Scientist: The target is ALG13, a UDP-N-acetylglucosamine transferase subunit from Heterotrichida, possibly just one domain of it. The binder is a 78-residue minibinder.

Target sequence: MSVFVTVGTTKFEELIKAIDTDEVLEALRDQGLTKVLCQIGNGEFTPESEFFRFSPSLDEFMENADLIISHAGAGSILEALRKNKKLIVVVNQKLMDNHQLEIAKELSDRNHLIMCENPDELSSAVRKLETAEIKPLPPSNTQELMQEIVDLLN

Starting design: SSLSRSSSGESPANRAIRRAVLAEARELKRKFERSPNGEELRREFFREFPEVAAEAAANPSYGYLDFYRLILRYQPRL

How does it sit?

Colleague: All the structures and binding changes here are computed predictions, not measurements. The binder uses three helices. Helix 1 reaches from the target's Glu102 and Ile103 to its C-terminal helix, with binder Asn14 hydrogen bonding to the target loop at Pro138 and Pro139. Helix 2 lays Phe45, Phe46 and Phe49 along the hydrophobic face of that C-terminal helix. Helix 3 adds Phe67 to the same face and also meets the target around Leu78 and Arg82.

Scientist: What does L22P do?

Colleague: It is predicted to weaken binding greatly. Binder Leu22, in helix 1, rests against the target's Leu145 and Glu148. With proline, the binder cannot be placed reliably, so its new contacts are unknown. Proline lacks the backbone hydrogen bond donor a helix needs and probably disrupts this one. The starting design remains the incumbent.

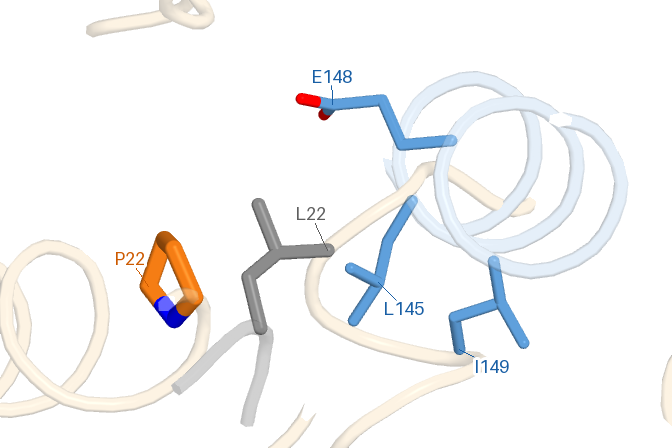
L22P laid onto the earlier design's pose, with the old side chain gray, the new one orange, and target Leu145, Glu148 and Ile149 blue. Here and below, any dashes link polar atoms that lie close in one sampled model; only those that persist from model to model count as bonds in the text.

Scientist: And A53L, in helix 2?

Colleague: It ranks about level with the incumbent and is not kept. Alanine and leucine both touch the target's Met146, and the larger side chain finds no new partner.

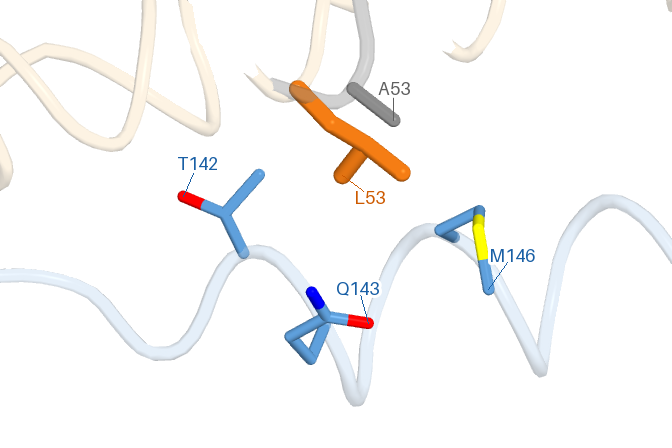
A53L beside target Thr142, Gln143 and Met146.

Scientist: How does R42N fare?

Colleague: It scores below the incumbent. Binder Arg42, in helix 2, hydrogen bonds to the target's last residue, Asn154. Asparagine loses that bond and only grazes target Leu153, plausibly because it is too short to span the gap.

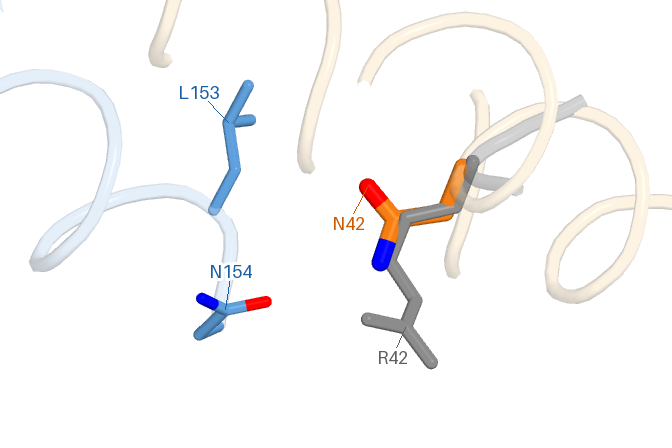
R42N near target Leu153 and Asn154, with the old binder laid onto the new pose.

Scientist: What about A20P?

Colleague: That mutation is predicted to be harmful. Binder Ala20 sits against target Ile103, and proline keeps that contact while adding target His99. The likely cost is strain in helix 1, which the extra contact does not repay.

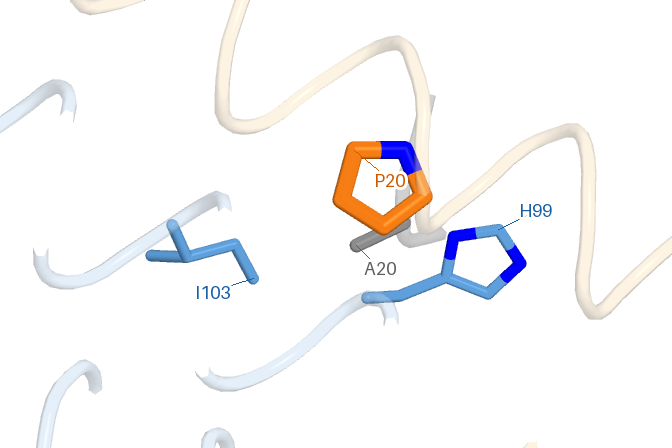
A20P with target His99 and Ile103.

Scientist: Moving to helix 3, what happens with Y68L?

Colleague: It is predicted to be harmless but brings no gain, so the tyrosine stays. Binder Tyr68 covers the target's Ala74 and Leu78, whereas leucine reaches only Ala74. The ring's contact with Leu78 seems dispensable in this design.

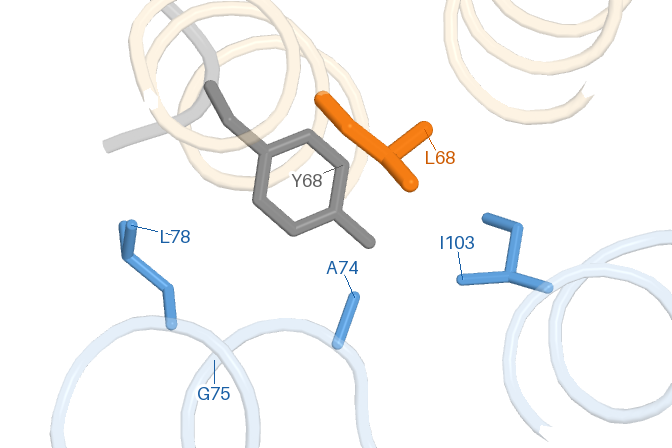
Y68L among target Ala74, Gly75, Leu78 and Ile103.

Scientist: And its neighbour, with F67Q?

Colleague: This design ranks lower. Binder Phe67 nestles among the target's Thr142, Leu145, Met146 and Ile149. Glutamine still meets the last three and hydrogen bonds to the backbone of Thr142, while binder Tyr64 loses its bond to the backbone of target Asn141. A polar amide is probably a poor substitute for an aromatic ring in such greasy surroundings.

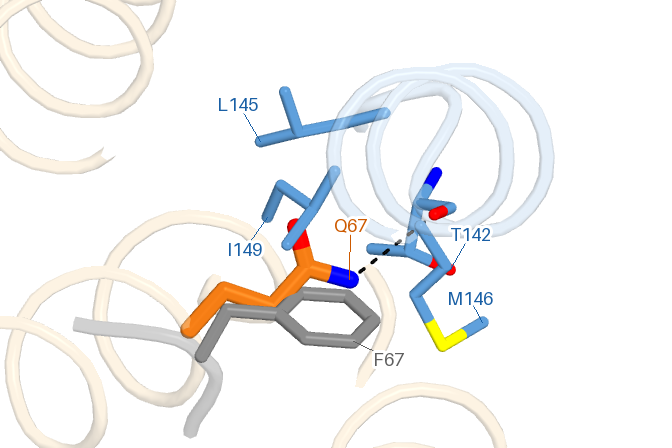
F67Q with target Thr142, Leu145, Met146 and Ile149.

Scientist: What comes of N14W?

Colleague: It is predicted to weaken binding. Binder Asn14, in helix 1, hydrogen bonds to the backbone of target Pro138 and Pro139. Tryptophan keeps the Pro138 bond and spreads over target Leu137, Pro138 and Ser140, and binder Ala16 gains contact with target Ile103. The Pro139 bond is gone, though, which suggests that a precise polar fit matters more at this loop than added surface.

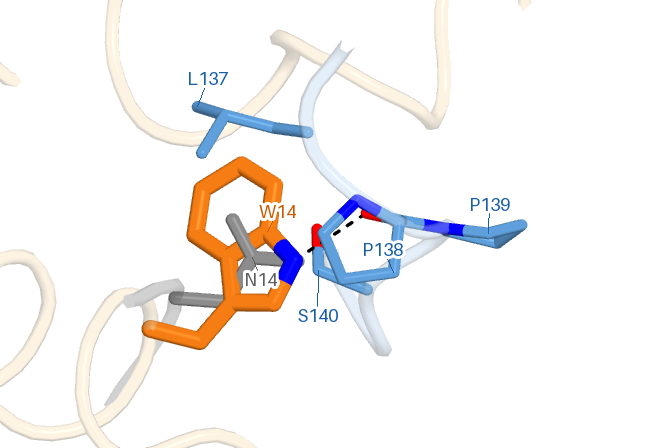
N14W against target Leu137, Pro138, Pro139 and Ser140.

Scientist: How about A56I?

Colleague: It scores below the incumbent. Either side chain at this helix 2 position touches target Thr142, but with isoleucine, binder Pro60 loses its hydrogen bonding to target Ser140, and binder Phe45 parts from target Ile149. The bulky, branched side chain may nudge the binder out of position.

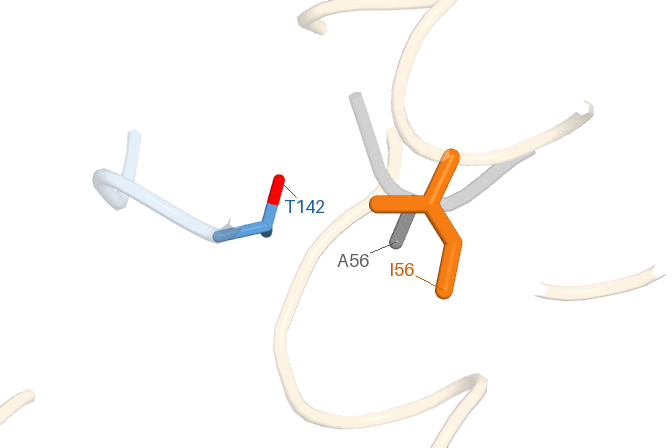
A56I next to target Thr142.

Scientist: What does A20E do?

Colleague: It is predicted to strengthen binding, and this design becomes the incumbent. Where alanine touches only target Ile103, glutamate also reaches target Ala74 and hydrogen bonds to target His99. In helix 3, binder Leu65 picks up target Leu81 and binder Tyr68 bonds to the backbone of target Gly75, although binder Arg69 loses its salt bridge with target Glu79. Unlike proline, glutamate suits a helix, and it probably helps by carrying a polar partner out to the histidine.

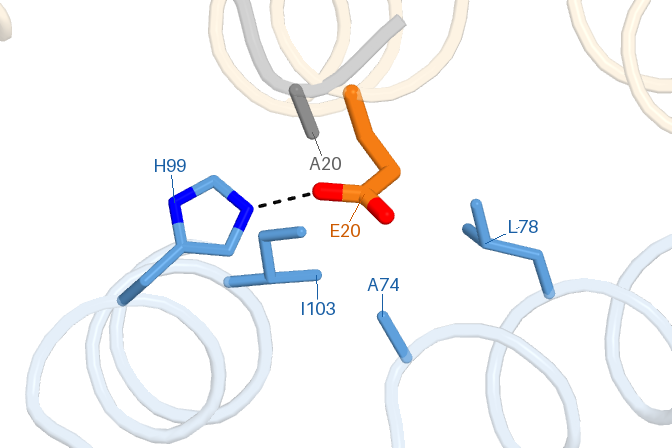
A20E with target Ala74, Leu78, His99 and Ile103.

Scientist: With Glu20 in the binder, what about F49V?

Colleague: The ranking hardly moves, and the mutation is left behind. Binder Phe49, in helix 2, spans the target's Met146, Ile149 and Val150, while valine retains only Met146. Binder Ala53 also loses target Met146, and binder Phe67 loses target Thr142. The contacts don't explain why these losses are tolerated.

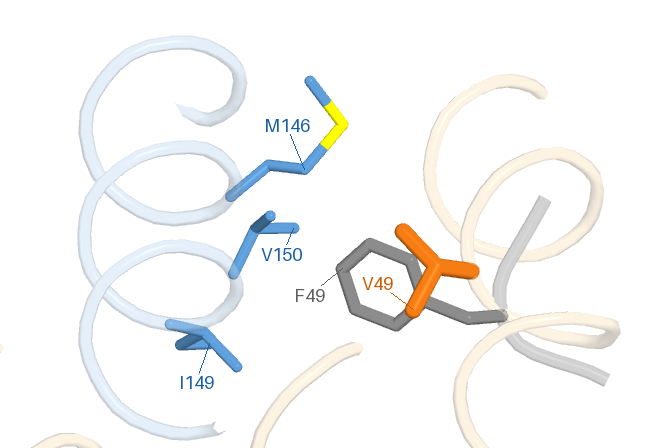
F49V beside target Met146, Ile149 and Val150.

Scientist: And A53L on this incumbent?

Colleague: Here it is predicted to be helpful, so the incumbent becomes A20E+A53L. Leucine lies against target Met146, as alanine does. Elsewhere, binder Ala16 gains target Ile103 and binder Ser61 settles against target Leu137, while binder Asn14 loses touch with target Ser140. The same mutation is neutral in the starting design, so its benefit appears to depend on Glu20, perhaps through a small shift in how the binder sits.

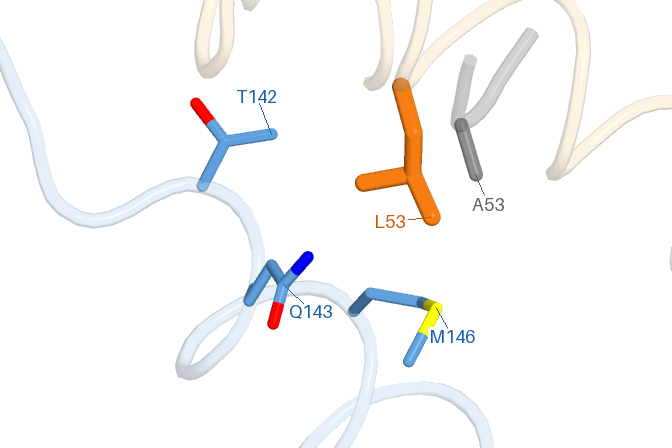
A53L with target Thr142, Gln143 and Met146.

Scientist: How does R42K compare?

Colleague: It scores about the same and is not adopted. In this incumbent, binder Arg42 only brushes target Leu153. Lysine hydrogen bonds to that residue's backbone, and binder Phe32 comes into contact with it too. Given the asparagine result, a long, positive side chain may be what suits this position, though the two mutations come in different backgrounds.

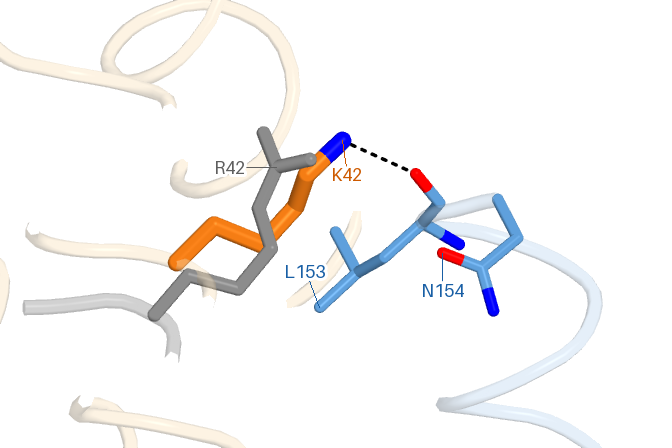
R42K near target Leu153 and Asn154.

Scientist: What about R26Q, in helix 1?

Colleague: It is predicted to be harmless, with no advantage, and the incumbent stands. Arginine and glutamine both lean on target Leu152, so the positive charge seems unnecessary for that contact.

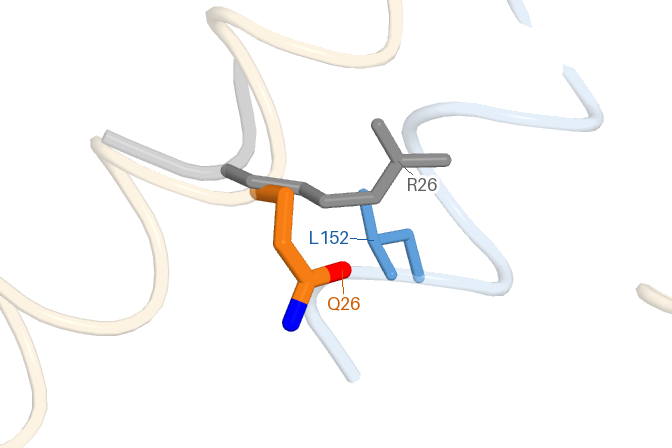
R26Q beside target Leu152.

Scientist: And L22M?

Colleague: This design ranks alongside the incumbent, which keeps its leucine. Methionine preserves the contacts with target Leu145 and Glu148 and extends to target Ile149 and Leu152. Salt bridges also form from binder Arg18 to target Glu144 and from binder Arg69 to target Glu79. These additions bring no evident gain, but the tolerance for a helix-friendly residue supports the idea that proline's problem here is the backbone.

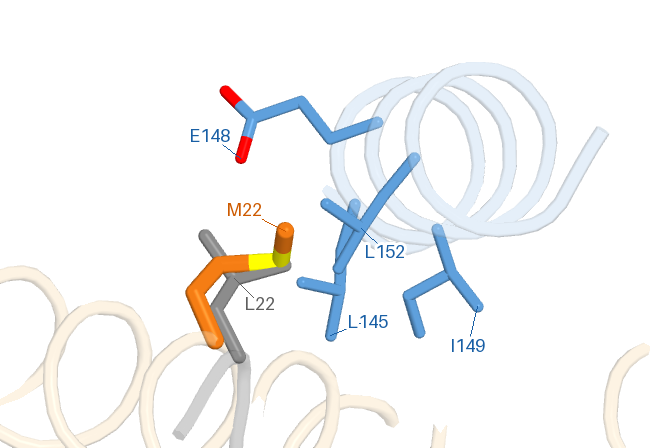
L22M among target Leu145, Glu148, Ile149 and Leu152.

Scientist: What happens with A57Q?

Colleague: It scores far below the incumbent. Binder Ala57, in helix 2, has no consistent contact with the target, and glutamine merely skims target Thr142 and Gln143. Other contacts rearrange: binder Ala16, Pro60 and Ser61 lose their packing against target Ile103, Pro139 and Leu137 respectively, while binder Asn14 gains target Ser140 and binder Tyr62 gains target Leu81 and Leu137. A larger residue may disturb the turn into helix 3, but the contacts alone don't account for so large a drop.

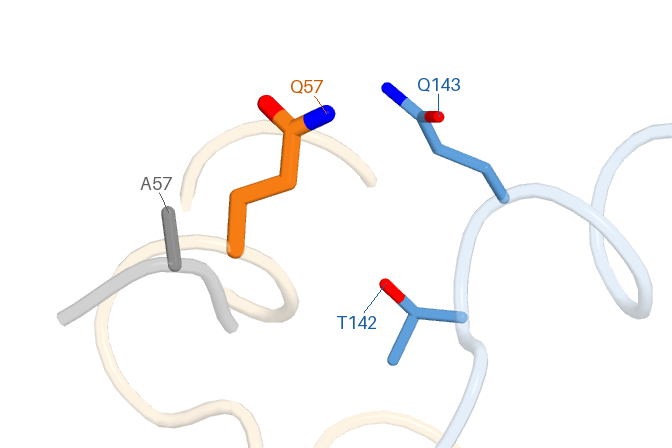
A57Q near target Thr142 and Gln143.

Scientist: How does D66F fare?

Colleague: It is predicted to be harmful. Binder Asp66, in helix 3, forms a salt bridge with target Arg82. Phenylalanine still lies against the arginine but cannot pair with its charge in the same way, which is the likeliest cost. Binder Phe49 also loses target Ile149, and binder Pro60 loses its packing with target Pro139.

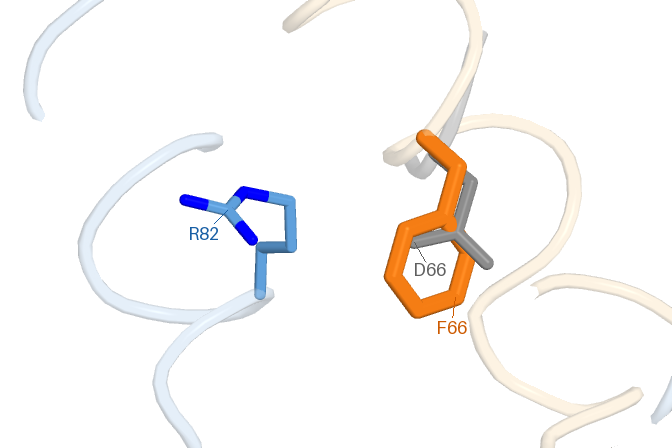
D66F beside target Arg82.

Scientist: Which design is best overall?

Colleague: A20E+A53L, which ranks far higher than the starting design and has a confidently predicted interface.

Final design: SSLSRSSSGESPANRAIRREVLAEARELKRKFERSPNGEELRREFFREFPEVLAEAAANPSYGYLDFYRLILRYQPRL

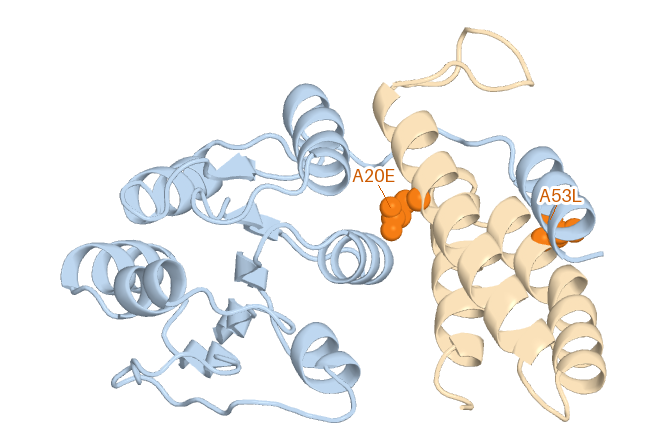
The whole final complex, with the target pale blue, the binder pale orange and the A20E+A53L side chains as orange spheres.

Scientist: So what does this target want from a binder?

Colleague: The predictions favor a hydrophobic surface against the target's C-terminal helix, with well-placed polar contacts around it. Binder Phe67 is preferred over glutamine in that surface. Binder Phe45 and Phe46 lie in it too, although no mutation tests them. Leucine at binder position 53, against target Met146, is favored once Glu20 is present.

Among the polar contacts, they favor glutamate at binder position 20 reaching target His99, asparagine at 14 bonding to the backbone of target Pro138 and Pro139, and aspartate at 66 pairing with target Arg82. Binder position 42 appears to prefer a long, basic side chain. There is latitude elsewhere in the binder, since methionine at 22, glutamine at 26, valine at 49 and leucine at 68 are each tolerated singly.

The predictions argue against proline at binder positions 20 and 22 in helix 1, and against trading the polar contacts at 14 and 66 for aromatic bulk. They also favor keeping alanine at 56 and 57, where the larger residues tried rank lower, even though Ala57 makes no steady contact with the target.